Greasy patches among charges: mutations in a nanobody against a Nif11 family protein

The target is a Nif11 family protein from an unclassified Sphingomonas, and the sequence may be only one domain of it. The chemical problem is a mixed surface. Leucines, a phenylalanine and a tryptophan offer greasy area to cover, but arginines and acids sit close among them. A binder has to bury the first group without leaving the second badly paired. The binder here is a nanobody, numbered sequentially along the chain shown, and its three variable loops (CDR1, CDR2 and CDR3) do most of the contacting. All structures and binding outcomes below are computed, not measured, so read each effect as a prediction; whether any of these designs really binds is unknown.

Target sequence: MTVQNALLFLATARRDAALRTELDAQRDDSGALCRLGRARGLEFDPGALQQAFRHEWALRALREGKGGG

Starting binder, the first baseline: QVQLVESGGGLVQAGGSLRLSCAVSGRSFSSYSMGWFRQAPGKEREFVAGISSLFSITYVADSAKGRFTISRDNAKNSVYLQMDSLKPEDTALYYCAATRSLLRASGVLTGDYDYWGQGTQVTVSS

1. This candidate carries S31R in CDR1, F55L in CDR2 and G107D in CDR3. In the baseline, S31 hydrogen-bonds to the target's D28, F55 covers the target's S30, L49, Q50 and F53, and G107 only grazes W57 and R60. Predicted binding is weaker, so the baseline stays. R31 gains a salt bridge with the target's D24, but the whole pose shifts: L55 no longer touches F53, and binder I57 loses R54 and W57. One plausible reading is that the new charge pairing doesn't repay the lost greasy contact, though the three mutations can't be separated.

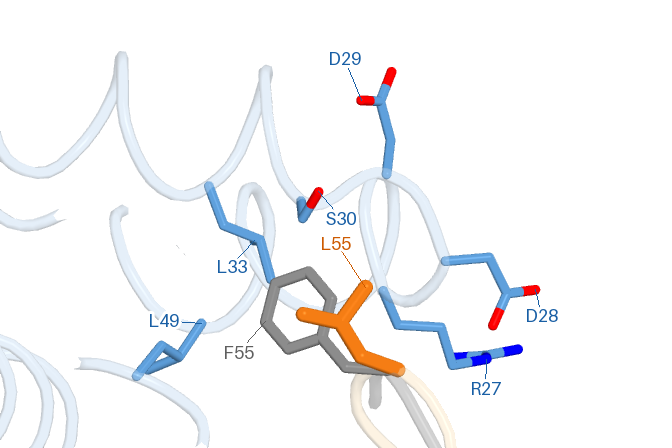
Close-up of F55L, with the old binder laid onto the new pose: old side chain gray, new one orange, and target residues R27, D28, D29, S30, L33 and L49 blue. These views use one predicted model apiece and draw its polar contacts as dashes; the text counts only contacts that most of the models share.

2. Here the mutations are S53G and S56G in CDR2 and V108F in CDR3. Neither serine has a steady target contact, while V108 lies against the target's A61, E64 and K66. The modelled interface deteriorates, and the baseline is kept. The model doesn't settle on a reliable placement for this variant, so there are no new contacts to interpret and no way to say which mutation matters.

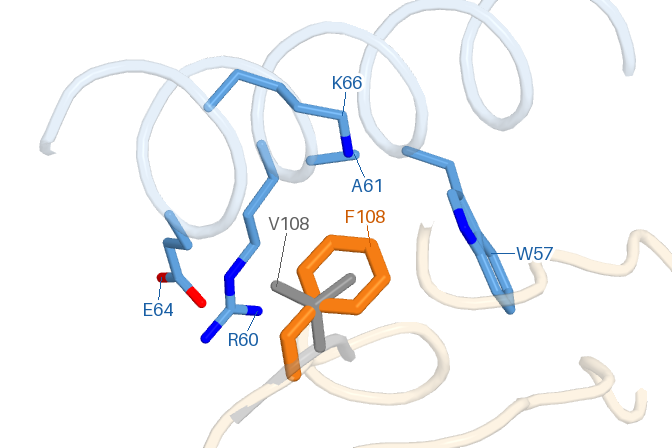
Close-up of V108F, with target residues W57, R60, A61, E64 and K66.

3. A single CDR3 mutation, R100F. The baseline's R100 lies along the target's R27, a neighbor of the same charge. Predicted affinity decreases sharply, and R100 stays. That is surprising on charge grounds alone, since phenylalanine removes a repulsion. The variant's pose is not reliable enough to read, and the contacts don't explain the loss.

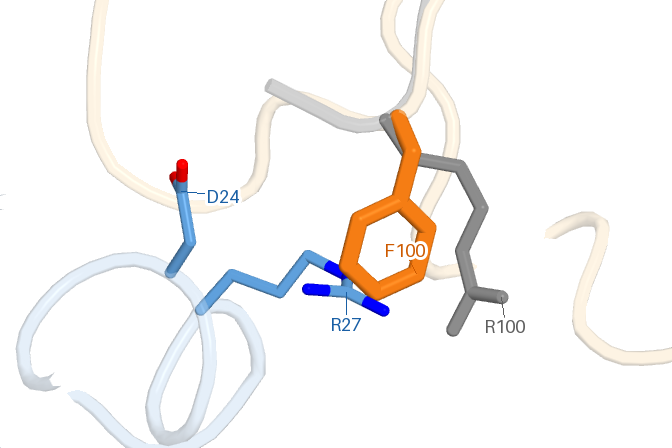
Close-up of R100F, with the variant laid onto the earlier design's pose, and target residues D24 and R27.

4. This candidate combines S52Q in CDR2 with A105G in CDR3. Both old residues make only marginal contact with the target's W57. Predicted binding is stronger, and both mutations carry forward into a new baseline. Q52 now rests against the target's F53, while G105 still just grazes W57. Elsewhere, binder L54 reaches S30 and the backbone of L103 hydrogen-bonds to R60, though L102 gives up L33. Glutamine's longer side chain probably accounts for the F53 contact, but the pair was tested together, so neither mutation earns the credit alone.

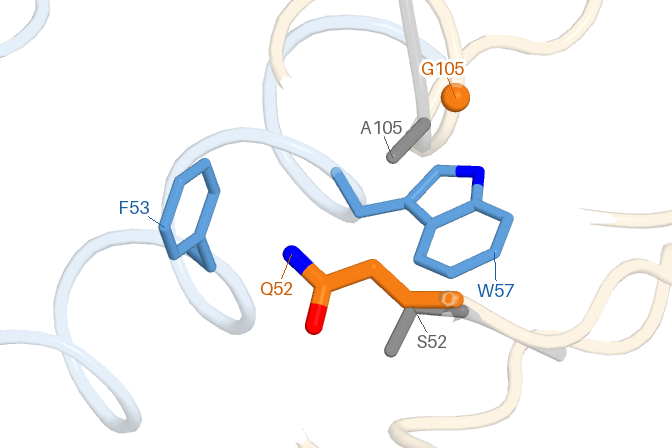
Close-up of S52Q and A105G, with target residues F53 and W57.

5. On that baseline come L54I in CDR2 and V108T in CDR3. L54 touches the target's D28 and S30; V108 touches A61, E64 and K66. The pair is predicted to weaken binding severely, and neither mutation is kept. I54 holds S30 but not D28, and T108 gains a hydrogen bond to E64 while losing K66. Binder S31 also loses its hydrogen bond to D28, and D62, a framework residue, lets go of G67 and G68. The lost contacts fit the direction of the result, but don't show which mutation drives it.

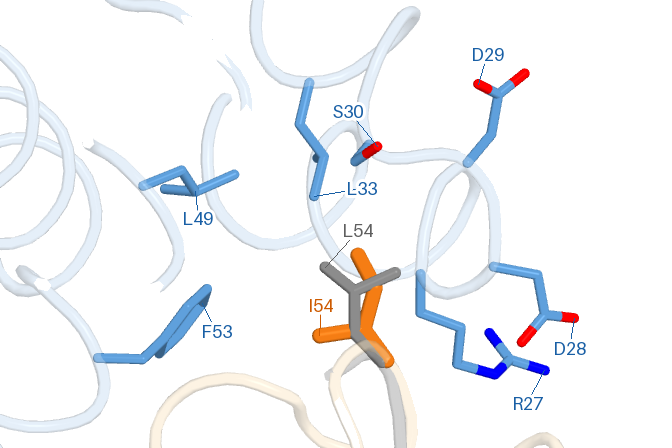
Close-up of L54I, with target residues R27, D28, D29, S30, L33, L49 and F53.

6. G50I, alone, in CDR2. G50 has no side chain beyond a hydrogen and makes only slight contact with the target's W57. Predicted affinity falls a long way, and the glycine remains. No trustworthy pose emerges, so the contacts can't be compared; a likely reason is size, with isoleucine needing room that glycine does not.

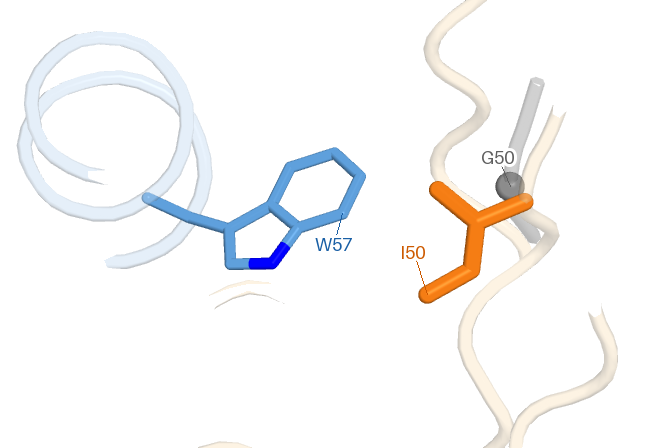
Close-up of G50I, with target residue W57.

7. I57E, also alone, changes the middle of CDR2. I57 sits against the target's Q50, F53, R54 and W57. The modelled interface is worse with glutamate, and I57 is retained. E57 does find polar partners, a salt bridge with R54 and a hydrogen bond to Q50, but it gives up both aromatic residues, F53 and W57. The inference is that a charged side chain is a poor replacement for a greasy one beside those rings.

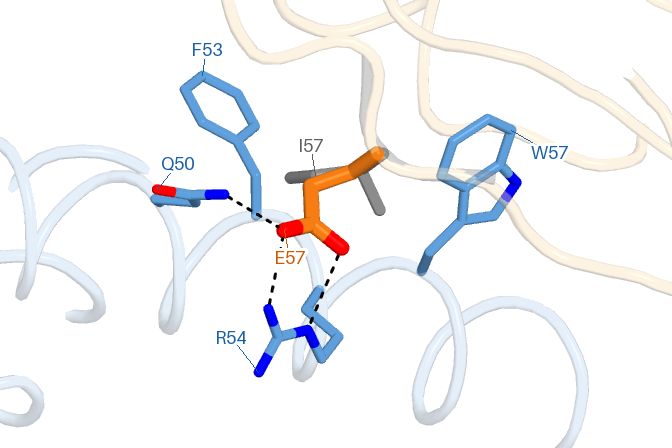
Close-up of I57E, with target residues Q50, F53, R54 and W57.

8. L54K puts a positive charge in CDR2 where L54 touches the target's D28 and S30. Predicted binding weakens, so leucine stays. K54 hydrogen-bonds to S30 and to the backbone of R27, and also lies against S30 and L33. Against those gains, binder S31 loses its hydrogen bond to D28, F55 loses S30, and D62 loses G67. The new polar contacts seem not to cover the cost to the neighbors.

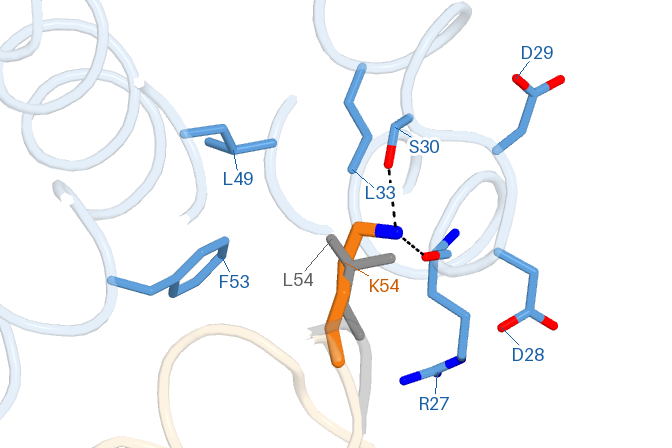
Close-up of L54K, with target residues R27, D28, D29, S30, L33, L49 and F53.

9. Two mutations here, Y59F in CDR2 and S106G in CDR3. Y59 lies against the target's W57, A58 and A61; S106 touches W57, and its backbone hydrogen-bonds to W57 and R60. The double mutant is predicted to bind less well, leaving the baseline unchanged. F59 keeps all three of its contacts, whereas G106 retains only the backbone bond to W57, and binder D62 loses G68. Glycine has no side chain to cover W57, which may contribute, but the effects of the two mutations aren't isolated.

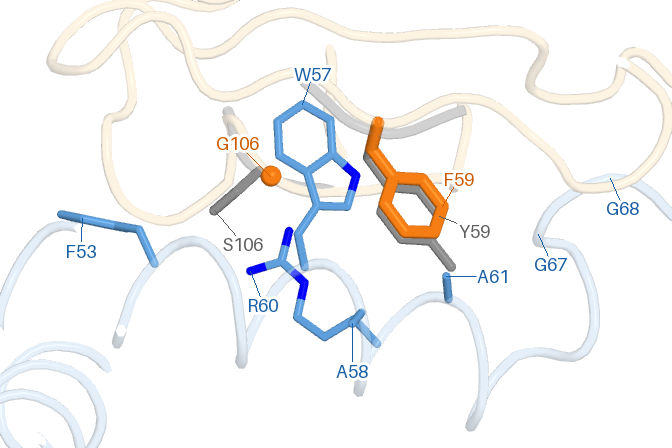
Close-up of Y59F and S106G, with target residues F53, W57, A58, R60, A61, G67 and G68.

10. S106I is a lone CDR3 mutation at a residue that touches the target's W57 and, through its backbone, hydrogen-bonds to W57 and R60. The modelled interface improves, and I106 joins the baseline. The isoleucine covers F53, E56 and W57, and its backbone keeps the bond to W57. This comes despite losses: D62 drops G67 and G68, the L103 backbone drops R14, and D112 now sits near the like-charged E64. A larger greasy side chain against two aromatic residues is the probable reason.

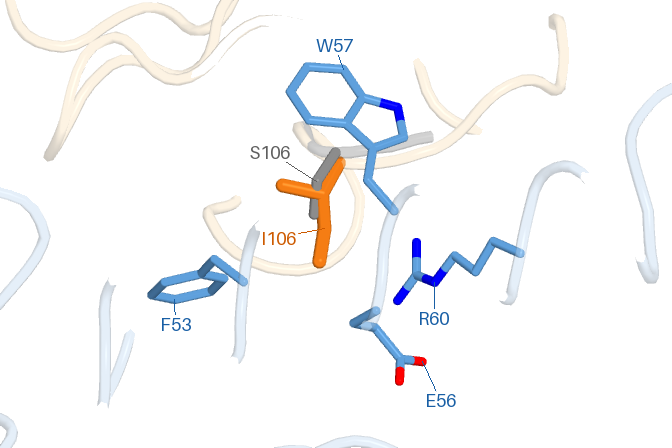
Close-up of S106I, with target residues F53, E56, W57 and R60.

11. Next, Q52R in CDR2 with G105D and I106A in CDR3. Q52 rests against the target's F53 and W57, G105 grazes W57, and I106 covers F53, E56 and W57. Predicted affinity decreases greatly, and none of the three is adopted. R52 and D105 keep the contacts of the residues they replace, while A106 holds only W57 and loses its backbone bond there. Alanine's small size could explain that shrinkage, but the share due to the two new charges is unknown.

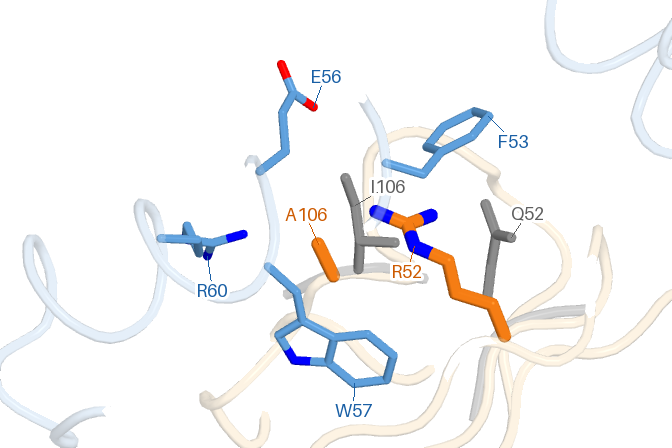
Close-up of I106A and Q52R, with target residues F53, E56, W57 and R60.

12. This candidate has S33N in CDR1 plus L103Y and G111S in CDR3. S33 and G111 have no steady target contact; L103 sits against the target's L10, A13, R14 and R20, with a backbone hydrogen bond to R60. Predicted binding is stronger again, and all three mutations enter the baseline. Y103 gives up L10 and A13 but touches R14, R20, E56 and R60, hydrogen-bonds to E56 and keeps the backbone bond to R60. N33 and S111 still touch nothing steadily. Tyrosine, both aromatic and polar, plausibly suits this charged stretch, though no variant separates the three.

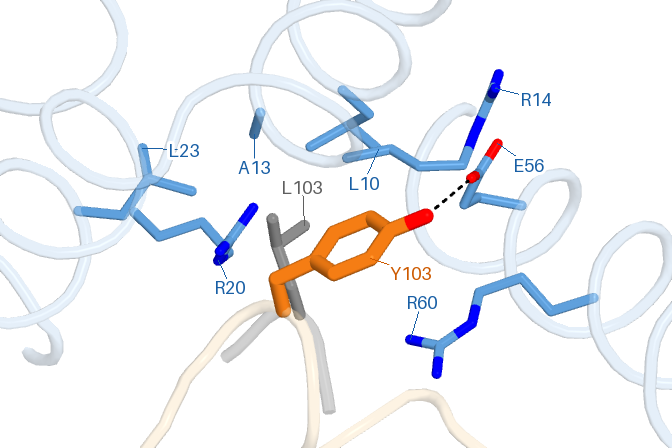
Close-up of L103Y, with target residues L10, A13, R14, R20, L23, E56 and R60.

13. I57V in CDR2 is joined by R104A and T110P in CDR3. I57 covers the target's Q50, F53, R54 and W57, R104 grazes R60, and T110 touches nothing steadily. Predicted binding is essentially unchanged, and the baseline stands. V57 keeps R54 and W57 but loses Q50 and F53, as might be expected of a smaller side chain. Binder S101 gains a hydrogen bond to D24, which may offset some of that.

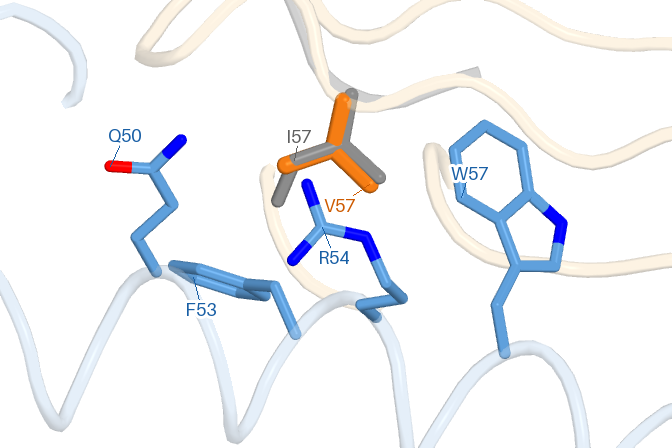
Close-up of I57V, with target residues Q50, F53, R54 and W57.

14. I57V and R104A appear again, this time with S28T in CDR1. S28 has no steady target contact; I57 and R104 touch what they did before. The modelled interface neither gains nor loses appreciably, so nothing carries forward. T28 also makes no steady contact, V57 again holds only R54 and W57, and binder F55 picks up the target's P46.

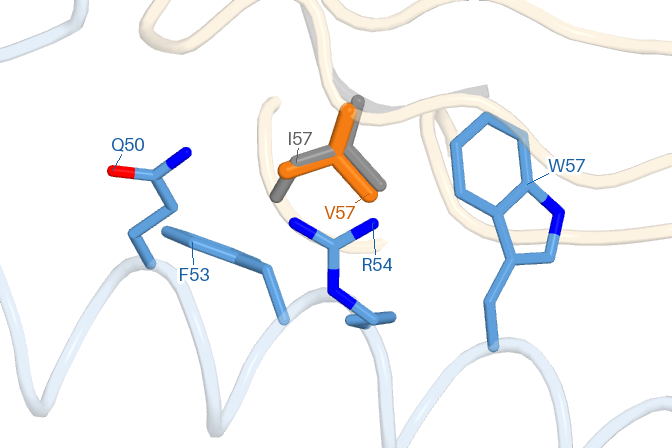
Close-up of I57V in the candidate with S28T and R104A, with target residues Q50, F53, R54 and W57.

15. R104A by itself removes a positive CDR3 side chain that only skims the target's R60. Predicted affinity holds level, and the baseline is not replaced. A104 makes the same slight contact, although the I106 backbone loses its bond to R60. So little contact at the start probably leaves little to lose.

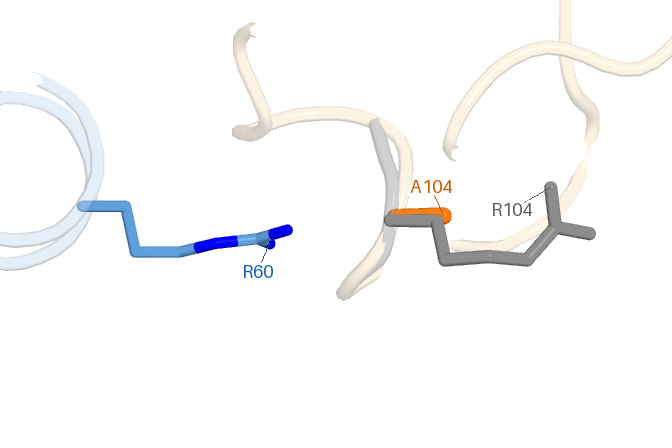
Close-up of R104A, with target residue R60.

16. This one brings larger changes: G50W and Y59L in CDR2, R104Y in CDR3. G50 grazes the target's W57, Y59 lies against W57, A58 and A61, and R104 skims R60. The combination is predicted to weaken binding drastically, and it is discarded. The model gives no dependable pose, so contacts can't assign the blame. Tryptophan's bulk in place of glycine is one possible cause, in line with G50I.

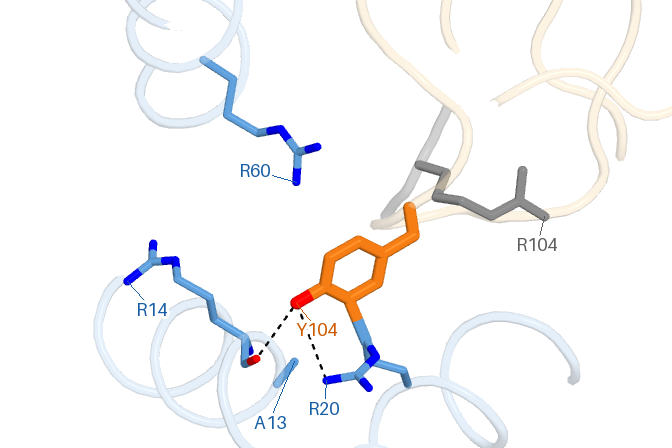
Close-up of R104Y, with target residues A13, R14, R20 and R60.

17. I51Y in CDR2 comes with R100Q and I106Y in CDR3. I51 just brushes the target's W57; R100 lies along R27 with a backbone hydrogen bond to it; I106 covers F53, E56 and W57, its backbone bonded to R60. The modelled interface deteriorates, and the baseline holds. Q100 still touches R27 but loses the backbone bond. Y106 keeps F53 and W57 but not E56, and binder Y103 loses E56 as well. The weaker hold on E56 may matter, but three mutations changed at once.

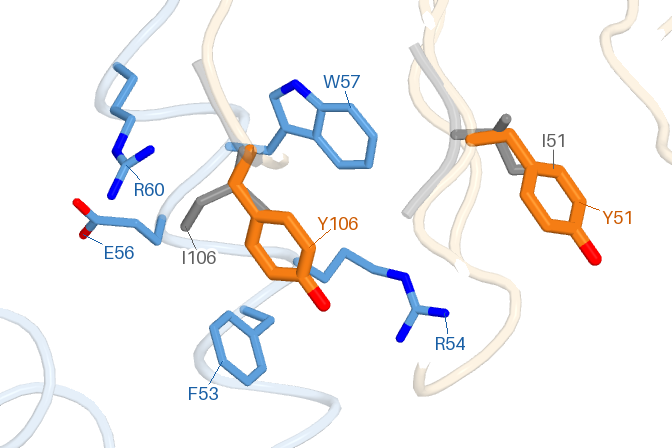
Close-up of I106Y and I51Y, with target residues F53, R54, E56, W57 and R60.

18. I57V and R104A are now paired without a third mutation. I57 covers the target's Q50, F53, R54 and W57, and R104 skims R60. Predicted binding is about level with the baseline, which remains in place. V57 keeps R54 and W57, A104 still skims R60, and F55 gains P46. Valine stays greasy, which probably helps it stand in for isoleucine here.

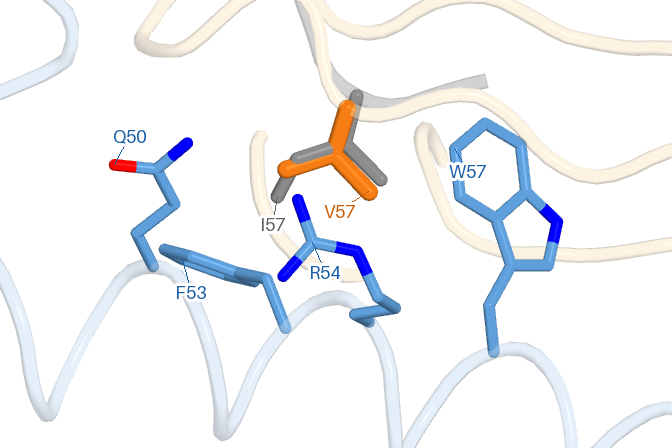
Close-up of I57V in the candidate paired with R104A alone, with target residues Q50, F53, R54 and W57.

The overall best is therefore the baseline set by candidate 12, carrying S33N, S52Q, L103Y, A105G, S106I and G111S. Its predicted binding is far stronger than the starting binder's.

Final binder: QVQLVESGGGLVQAGGSLRLSCAVSGRSFSSYNMGWFRQAPGKEREFVAGIQSLFSITYVADSAKGRFTISRDNAKNSVYLQMDSLKPEDTALYYCAATRSLYRGIGVLTSDYDYWGQGTQVTVSS

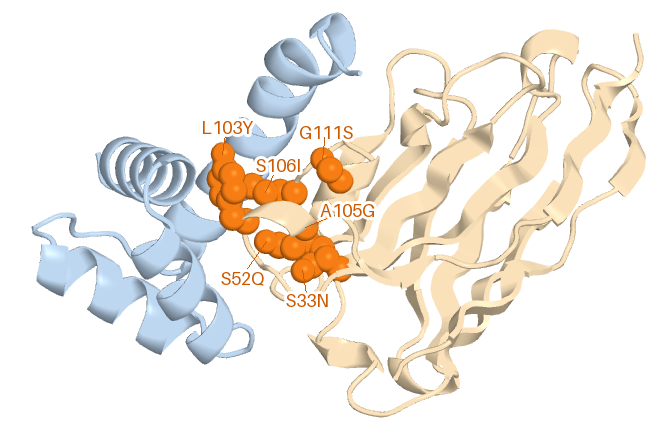
The whole final complex, target pale blue and binder pale orange, with the side chains that differ from the start shown as orange spheres.

What does this target want from a binder? The predictions favor greasy side chains against its F53 and W57. In CDR2, F55, I57 and Y59 cover that area: valine at 57 is tolerated, but glutamate is not, even with a salt bridge to R54. In CDR3, position 106 favors isoleucine over serine. Glycine, alanine and tyrosine there all came in weaker candidates, but always with other mutations.

Near the target's charged residues, the favored side chains are more mixed. Y103 can touch R14, R20, E56 and R60, though its benefit was never isolated. R100 is best left alone: phenylalanine is predicted to be very costly, for reasons the contacts don't show. L102, against L23, R27 and L33, and D112, in a salt bridge with R60, were never varied, so their importance is inferred from contacts only.

Keep G50 small, since isoleucine there is predicted to be very harmful. Keep leucine at 54, where lysine weakens the prediction and isoleucine fared badly alongside V108T. Position 104 looks free to change to alanine. Above all, the predictions warn against buying a new polar contact, as I57E and L54K do, at the expense of greasy contacts or neighboring hydrogen bonds.